The target is putative phosphoserine phosphatase 2 from the Parcubacteria group, possibly a single domain of that protein.

Target sequence: MVKSRRLKNKYYILRHGQTIHQTNKKDIIYGWPDDTIPCGLTSLGKKQIKHSAQQLKNEKIDLIFSSDARRTKETAEIVAQALGSKKVIFDTRLRDKNWGIFQEKPKSLLAGYFKDPTEMLTKAPARGESWQGVQKRIAAVIKNIESRYRGKNVLIISHGDPLCLLQGWMYNLDTKDLLYILTHKNEKIIKGGLDISYPQPGEWRKLAYNTSQ

Starting minibinder sequence: SERQFIDLAYYLVRLMAREIREKLPQYSTPRERLRFLRKLQRDLRSEFRDYLPAAARDLSPRAFRRVERRATRIVARMNRRISREIARVRRSL

A model of the two together, with the target as the first chain:
Amino acid sequence: MVKSRRLKNKYYILRHGQTIHQTNKKDIIYGWPDDTIPCGLTSLGKKQIKHSAQQLKNEKIDLIFSSDARRTKETAEIVAQALGSKKVIFDTRLRDKNWGIFQEKPKSLLAGYFKDPTEMLTKAPARGESWQGVQKRIAAVIKNIESRYRGKNVLIISHGDPLCLLQGWMYNLDTKDLLYILTHKNEKIIKGGLDISYPQPGEWRKLAYNTSQ
Amino acid sequence: SERQFIDLAYYLVRLMAREIREKLPQYSTPRERLRFLRKLQRDLRSEFRDYLPAAARDLSPRAFRRVERRATRIVARMNRRISREIARVRRSL
């Protein structure tokens, strides 16, 4: 049984739709807080978000919080419109992981910098953030929402790493399982009957946090 | 490549320059400004130290030495800039 945190609200996550970063094999790290020339959603990315927004209509979302990069702003705008022009609350703590000096560089350069992926949990790239640092600021957003609201259906729009780390925090995943889903983005783990995996572009999920205490 | 590692050194310095420009004015006391600048200087040293082994693993010895020389000059210029900022803040105490 996954022992999730006890929360007053129901949480949903949505990763922004496809951008040009997913359309080829360059595998270029995003700039932070956004690319030098901000990129928006592709045509497929917009379709992904429109599809997810139609499904989210059934979930009676009360509050929308979003990262403020162009790609997440565009995602939030499509979702908000589909949900009856709901207000979007932007929060810089929902931003993507800051990769520091590796911003807008090929991911292949990371292999020379880190001994192995487990080091990324606690070690930041120069002028960037560790995964623990990102998780701390993402958790702070949830804690802030919990202090202000109860009984709300809350949608969190963000990026792959922050949302994966949010799941890890929400479900109290141990280090081994968290590192697995962060480093194996096409795989899942099964914990207490729950499929837990890295969020894909345009994918939304309802987080199952009420299963036990 | 050799160029990629030199570009990383330039980007490190550029990011630190942006931090000085954007974050330093946000501190209200000289003591806070000094703490920020001294940490930035320590980070420059440690982050450059982490950079060198990565370049050494990826490059020939001759290419590594060229990168090392160029990156050392780039980093030294930023180190001097941070030292000047520290001195300036110290004079205001």

Every structure and outcome described here is a computed prediction, and none rests on a binding measurement.

The first round mutates the binder's leucine 8 to phenylalanine and aspartate 50 to serine. Against the starting design, the pair is predicted to be strongly deleterious. In that design, Leu8 on the first helix packs against the target's Ile101, Phe102 and Lys105, while Asp50 on the second helix rests against the target's Tyr113. The variant cannot be placed on the target with confidence. A rigid aromatic ring may crowd the space that leucine fills, and serine gives up both reach and charge, but the two effects cannot be separated. The starting design remains the baseline.

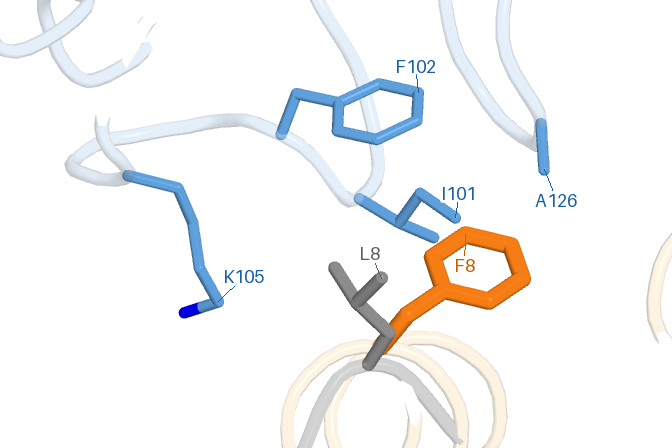
Leucine 8 to phenylalanine, overlaid on the earlier design's pose, with the old side chain in gray, the new one in orange and the target's Ile101, Phe102, Lys105 and Ala126 in blue. Throughout, dashed lines are the polar contacts of just the one model drawn; only those that persist from model to model count as bonds in the text.

Round two changes phenylalanine 5 to tryptophan and arginine 45 to lysine, and the prediction is strongly beneficial. Phe5, on the first helix, has no consistent contact with the target, whereas Trp5 reaches the target's Leu109. The binder's Ala54 also comes to lie against the target's Tyr113. Position 45, on the second helix, forms no stable contact as either residue. The larger indole ring plausibly extends the nonpolar interface, although neither mutation is tested alone. Both enter the baseline.

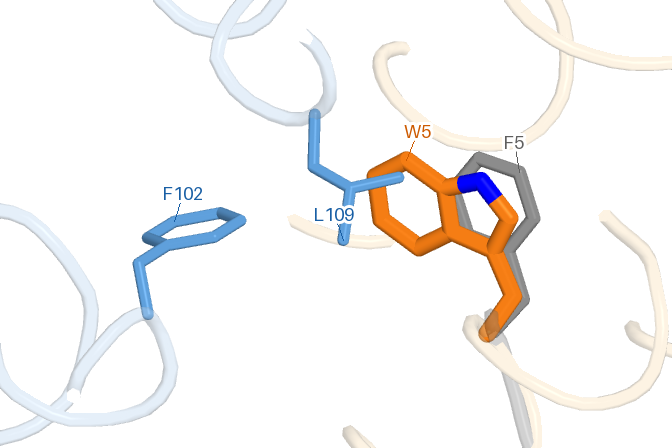
Phenylalanine 5 to tryptophan, shown with the target's Phe102 and Leu109.

In round three, aspartate 50 goes to leucine and arginine 57 to glutamate. This combination is predicted to be highly deleterious. In the baseline, Asp50 touches the target's Tyr113 and forms a salt bridge with its Lys123, and Arg57, further along the second helix, donates a hydrogen bond to the backbone of the target's Gly112. The new side chains touch the same residues, but both polar interactions are gone. Leucine has no charge, and glutamate cannot donate to a backbone carbonyl, so either loss could account for the result. The baseline is unchanged.

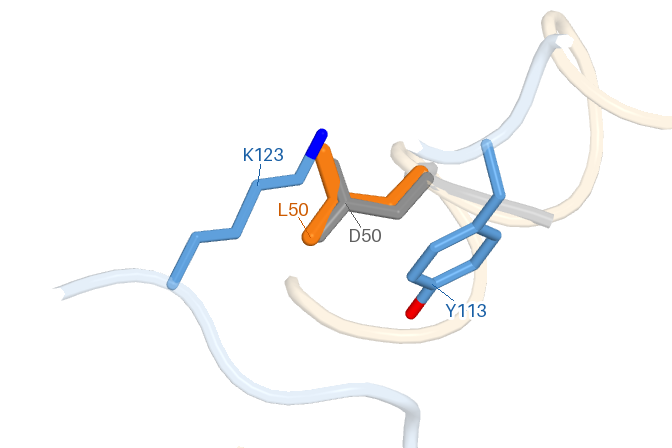
Aspartate 50 to leucine, shown with the target's Tyr113 and Lys123.

Round four pairs leucine 8 to tyrosine with leucine 15 to tryptophan, for a strongly deleterious predicted effect. The two leucines lie on the same face of the first helix and share the target's Ile101, with Leu8 also meeting Phe102 and Lys105, and Leu15 meeting Arg127. With aromatic rings in their place, no reliable binding arrangement emerges. Added bulk at sites that are already well filled may hold the whole helix away from the target. Both leucines stay.

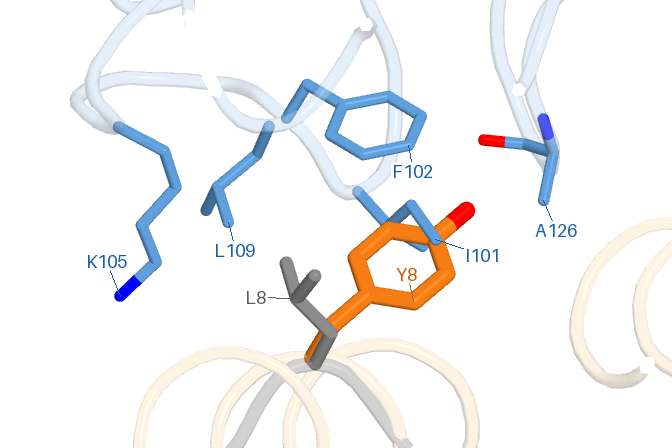
Leucine 8 to tyrosine, overlaid on the earlier design's pose, with the target's Ile101, Phe102, Lys105, Leu109 and Ala126.

Round five makes a single mutation, leucine 12 to isoleucine, which is predicted to be strongly deleterious. Leu12, on the first helix, lies against both Ile101 and Arg127 of the target, while Ile12 keeps only Ile101. The disturbance spreads: the binder's Leu15 loses Ile101, its Met16 loses Arg127, and its Asp43 no longer forms a salt bridge with that arginine. New contacts from the binder's Gln4, Tyr11 and Arg57 evidently do not compensate. Isoleucine is the same size as leucine but branches closer to the backbone, which suggests that shape matters here as well as hydrophobicity. Leu12 is retained.

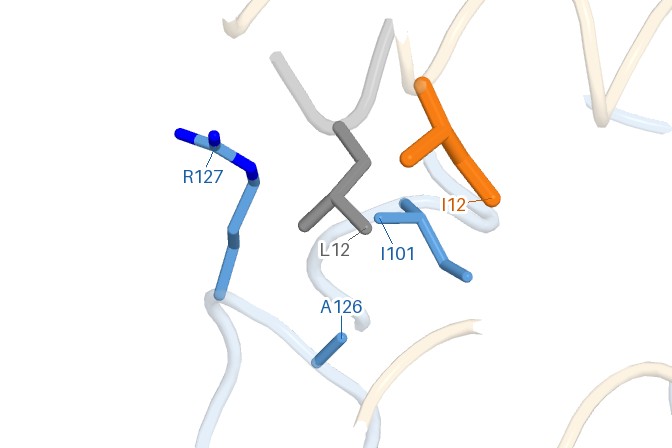
Leucine 12 to isoleucine, shown with the target's Ile101, Ala126 and Arg127.

Round six converts aspartate 58 to asparagine. The mutation is predicted to be beneficial. At this second-helix position, aspartate only grazes the target's Leu109, and asparagine makes similarly light contact with Gly112. The neighbouring binder residue, Arg57, gains a hydrogen bond to the backbone of the target's Tyr113, while the binder's Asp50 loses its packing on that tyrosine. Removing a negative charge near the carbonyls of the target loop may help, though such faint contacts leave the cause uncertain. Asn58 joins the baseline.

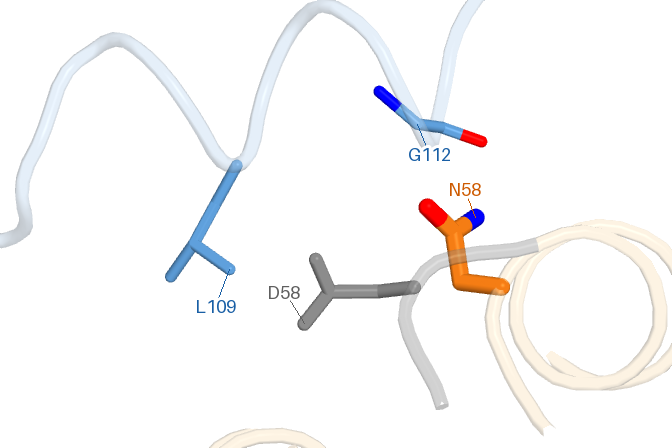
Aspartate 58 to asparagine, shown with the target's Leu109 and Gly112.

In round seven, tyrosine 11 becomes phenylalanine, with a neutral predicted effect. Tyr11, on the first helix, packs against the target's Ile101. Phe11 preserves this contact and adds the target's Gln103, and the binder's Asp50 returns to Tyr113. The hydroxyl therefore seems dispensable as long as the ring is present. The baseline keeps Tyr11.

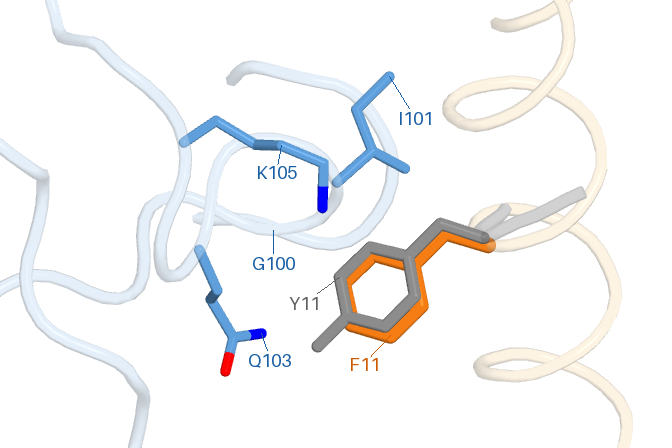
Tyrosine 11 to phenylalanine, shown with the target's Gly100, Ile101, Gln103 and Lys105.

Round eight combines leucine 15 to glutamine with alanine 54 to phenylalanine. Together they are predicted to be severely deleterious. In the baseline, Leu15 covers the target's Ile101 and Arg127, and the small Ala54 on the second helix sits against the target's Tyr113. The modelling finds no dependable position for the variant. Glutamine brings a polar amide to a greasy contact, and phenylalanine may collide with the target loop, so either could be responsible. Neither is carried forward.

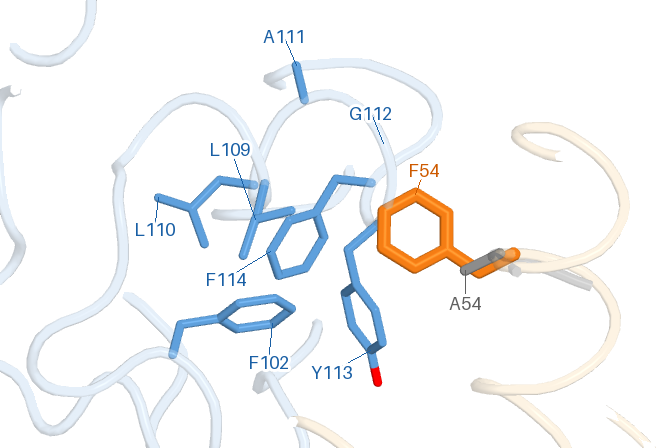
Alanine 54 to phenylalanine, overlaid on the earlier design's pose, with the target's Phe102 and its stretch from Leu109 to Phe114.

Glutamate 47 to isoleucine, the mutation in round nine, is predicted to be strongly deleterious. From the second helix, Glu47 packs on the target's Ala126 and Arg127, forms a salt bridge with the arginine side chain and hydrogen-bonds to its backbone. Ile47 keeps the packing but can make neither polar interaction. The binder's Leu15 also loses Arg127 and its Asp50 loses packing on Lys123, while Trp5 gains contact with the target's Leu109 and Asp50 with Tyr113. The carboxylate appears to be what makes this position valuable, and Glu47 remains.

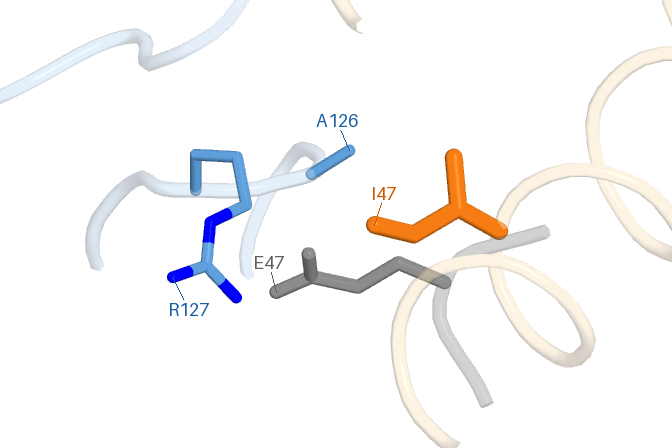
Glutamate 47 to isoleucine, shown with the target's Ala126 and Arg127.

Round ten changes leucine 8 to alanine and tyrosine 51 to phenylalanine. A large deleterious effect is predicted. Where Leu8 spans the target's Ile101, Phe102 and Lys105, Ala8 scarcely reaches Ile101. On the second helix, Tyr51 has no persistent target contact and Phe51 merely brushes Tyr113, which the binder's Trp5 now also touches. The gap left at position 8 is the likelier cause. With the aromatic variants, this suggests a site suited to a medium-sized side chain, although position 8 has not been changed alone. The baseline stands.

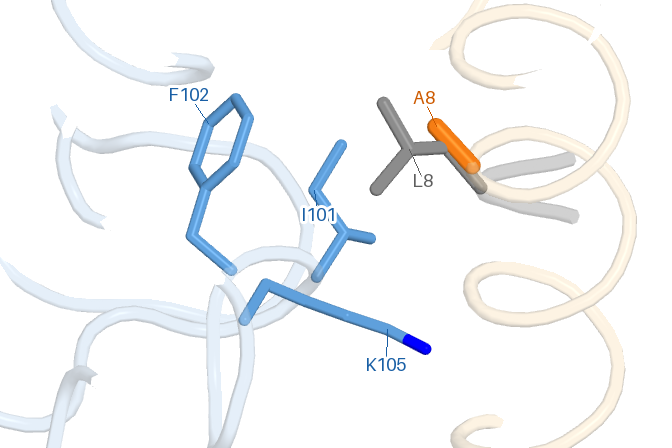
Leucine 8 to alanine, shown with the target's Ile101, Phe102 and Lys105.

Round eleven takes glutamate 19 to aspartate and aspartate 43 to leucine, and the predicted outcome is strongly deleterious. Glu19 on the first helix and Asp43 on the second each form a salt bridge with the target's Arg127. The variant yields no trustworthy model of the complex. Aspartate keeps the charge at position 19 but may be too short, and leucine removes the charge at 43 altogether. The arginine probably needs its acidic partners accurately placed, and both original residues are kept.

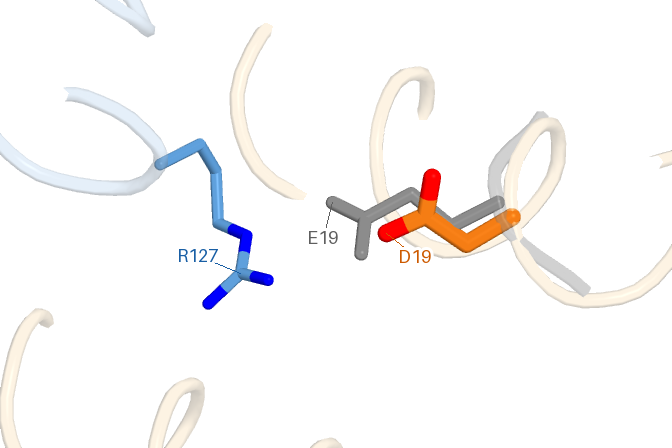
Glutamate 19 to aspartate, overlaid on the earlier design's pose, with the target's Arg127.

In round twelve, asparagine 58 to leucine is predicted to be neutral. Asn58 touches the target's Gly112 only lightly, while Leu58 packs on both Leu109 and Gly112, and the binder's Asp50, Ala54 and Arg57 add packing along the same stretch. In exchange, Asp50 loses its salt bridge to the target's Lys123, and Arg57 its hydrogen bond to the Tyr113 backbone. These changes may cancel. The similar showing of two uncharged residues also fits the idea that aspartate's charge is the drawback here. Asn58 stays in the baseline.

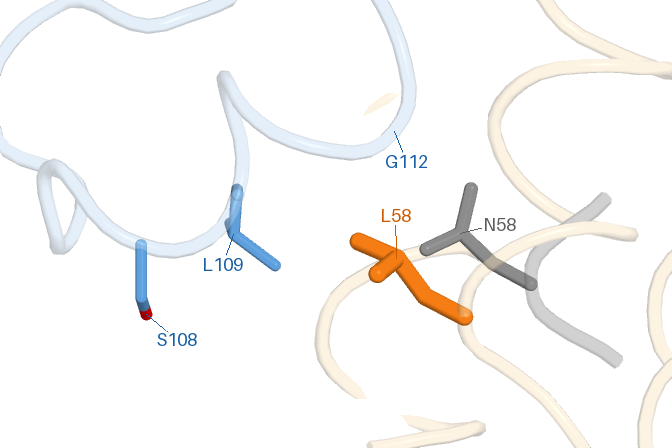
Asparagine 58 to leucine, shown with the target's Ser108, Leu109 and Gly112.

Round thirteen mutates glutamate 47 to leucine. The prediction is strongly deleterious. Leucine cannot reproduce the salt bridge and backbone hydrogen bond that Glu47 makes with the target's Arg127, and the variant has no well-defined placement on the target. Since isoleucine also fares poorly, missing polar chemistry is a better explanation than the branching of the replacement. Glu47 is retained.

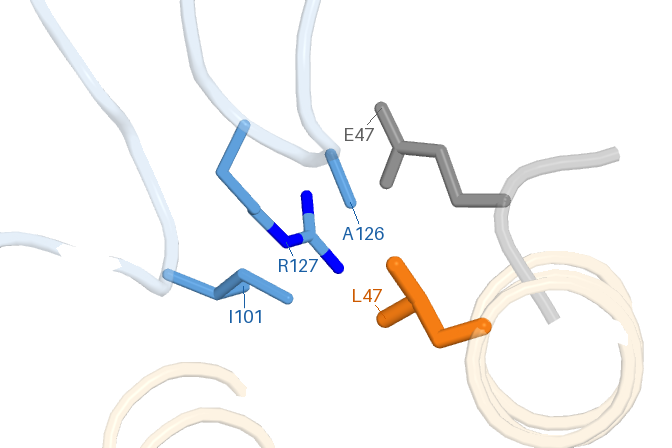
Glutamate 47 to leucine, shown with the target's Ile101, Ala126 and Arg127.

Round fourteen changes glutamine 4 to lysine, with a beneficial predicted effect. Near the start of the first helix, Gln4 simply packs on the target's Leu109. Lys4 keeps that packing and donates hydrogen bonds to the backbone of Leu109 and Ala111. Exposed carbonyls at the end of a helix, as here in the target, are natural partners for an ammonium group, which may explain the gain. The binder's Trp5, Tyr11 and Arg57 also pick up the target's Tyr113, Lys105 and Lys115, respectively, while its Leu12 loses Ile101. Lys4 becomes part of the baseline.

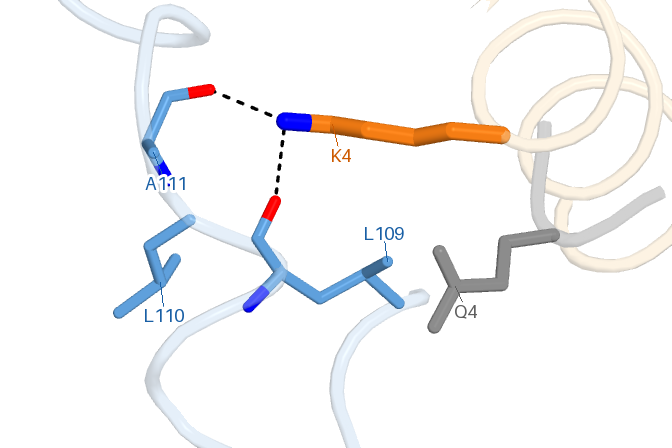
Glutamine 4 to lysine, shown with the target's Leu109, Leu110 and Ala111.

In round fifteen, tyrosine 11 goes to leucine and arginine 62 to alanine. The pair is predicted to be deleterious. Leu11 meets the target's Ile101 and Lys105 just as Tyr11 does, and position 62, on the third helix, makes no lasting target contact either way. The contacts do not explain the decline. A flat ring may cover this surface better, as the neutral phenylalanine result allows, but an effect of Ala62 cannot be excluded. Neither mutation is kept.

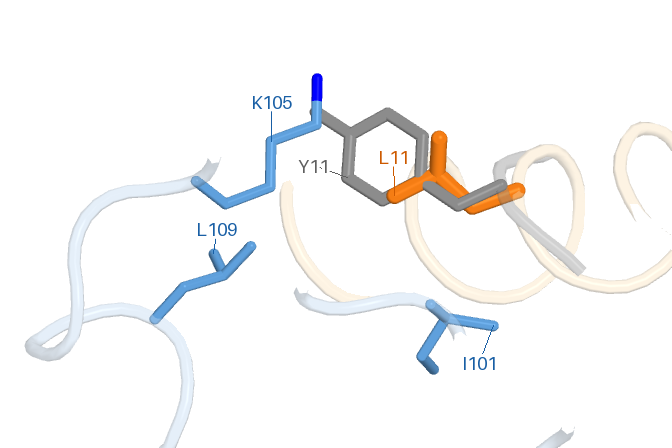
Tyrosine 11 to leucine, shown with the target's Ile101, Lys105 and Leu109.

The best design overall is the baseline from round fourteen, carrying Lys4, Trp5, Lys45 and Asn58. It is predicted to be a large improvement on the start, and its interface is modelled with confidence.

Final sequence: SERKWIDLAYYLVRLMAREIREKLPQYSTPRERLRFLRKLQRDLKSEFRDYLPAAARNLSPRAFRRVERRATRIVARMNRRISREIARVRRSL

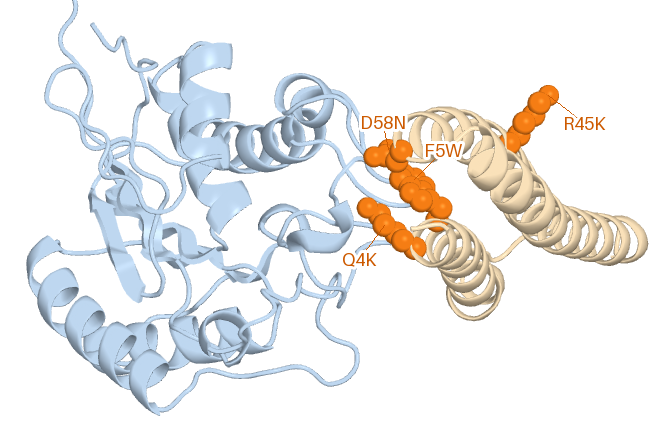
The final complex, with the target in pale blue, the binder in pale orange and the side chains that differ from the start as orange spheres.

The predictions favor a binder that surrounds the target's Arg127 with acidic side chains, Glu19, Asp43 and Glu47, and lays Leu12, Leu15 and Met16 against it. The evidence is most direct for Glu47 and Leu12, where single mutations are costly. On the target's nonpolar patch around Ile101 and Phe102, they favor leucine at binder positions 8 and 15, with an aromatic ring at 11.

Along the target's stretch from Leu109 to Tyr113, the preferred design supplies a broad tryptophan at binder position 5 and backbone hydrogen-bond donors in Lys4, Arg57 and Asn58, though leucine serves about as well at 58. The predictions argue against hydrophobic replacements for the acids around Arg127, isoleucine at 12 and aspartate at 58. Less certainly, because these mutations come in pairs, they also disfavor resizing Leu8, making position 15 bulky or polar, enlarging Ala54, and giving up the polar interactions of Asp50 and Arg57.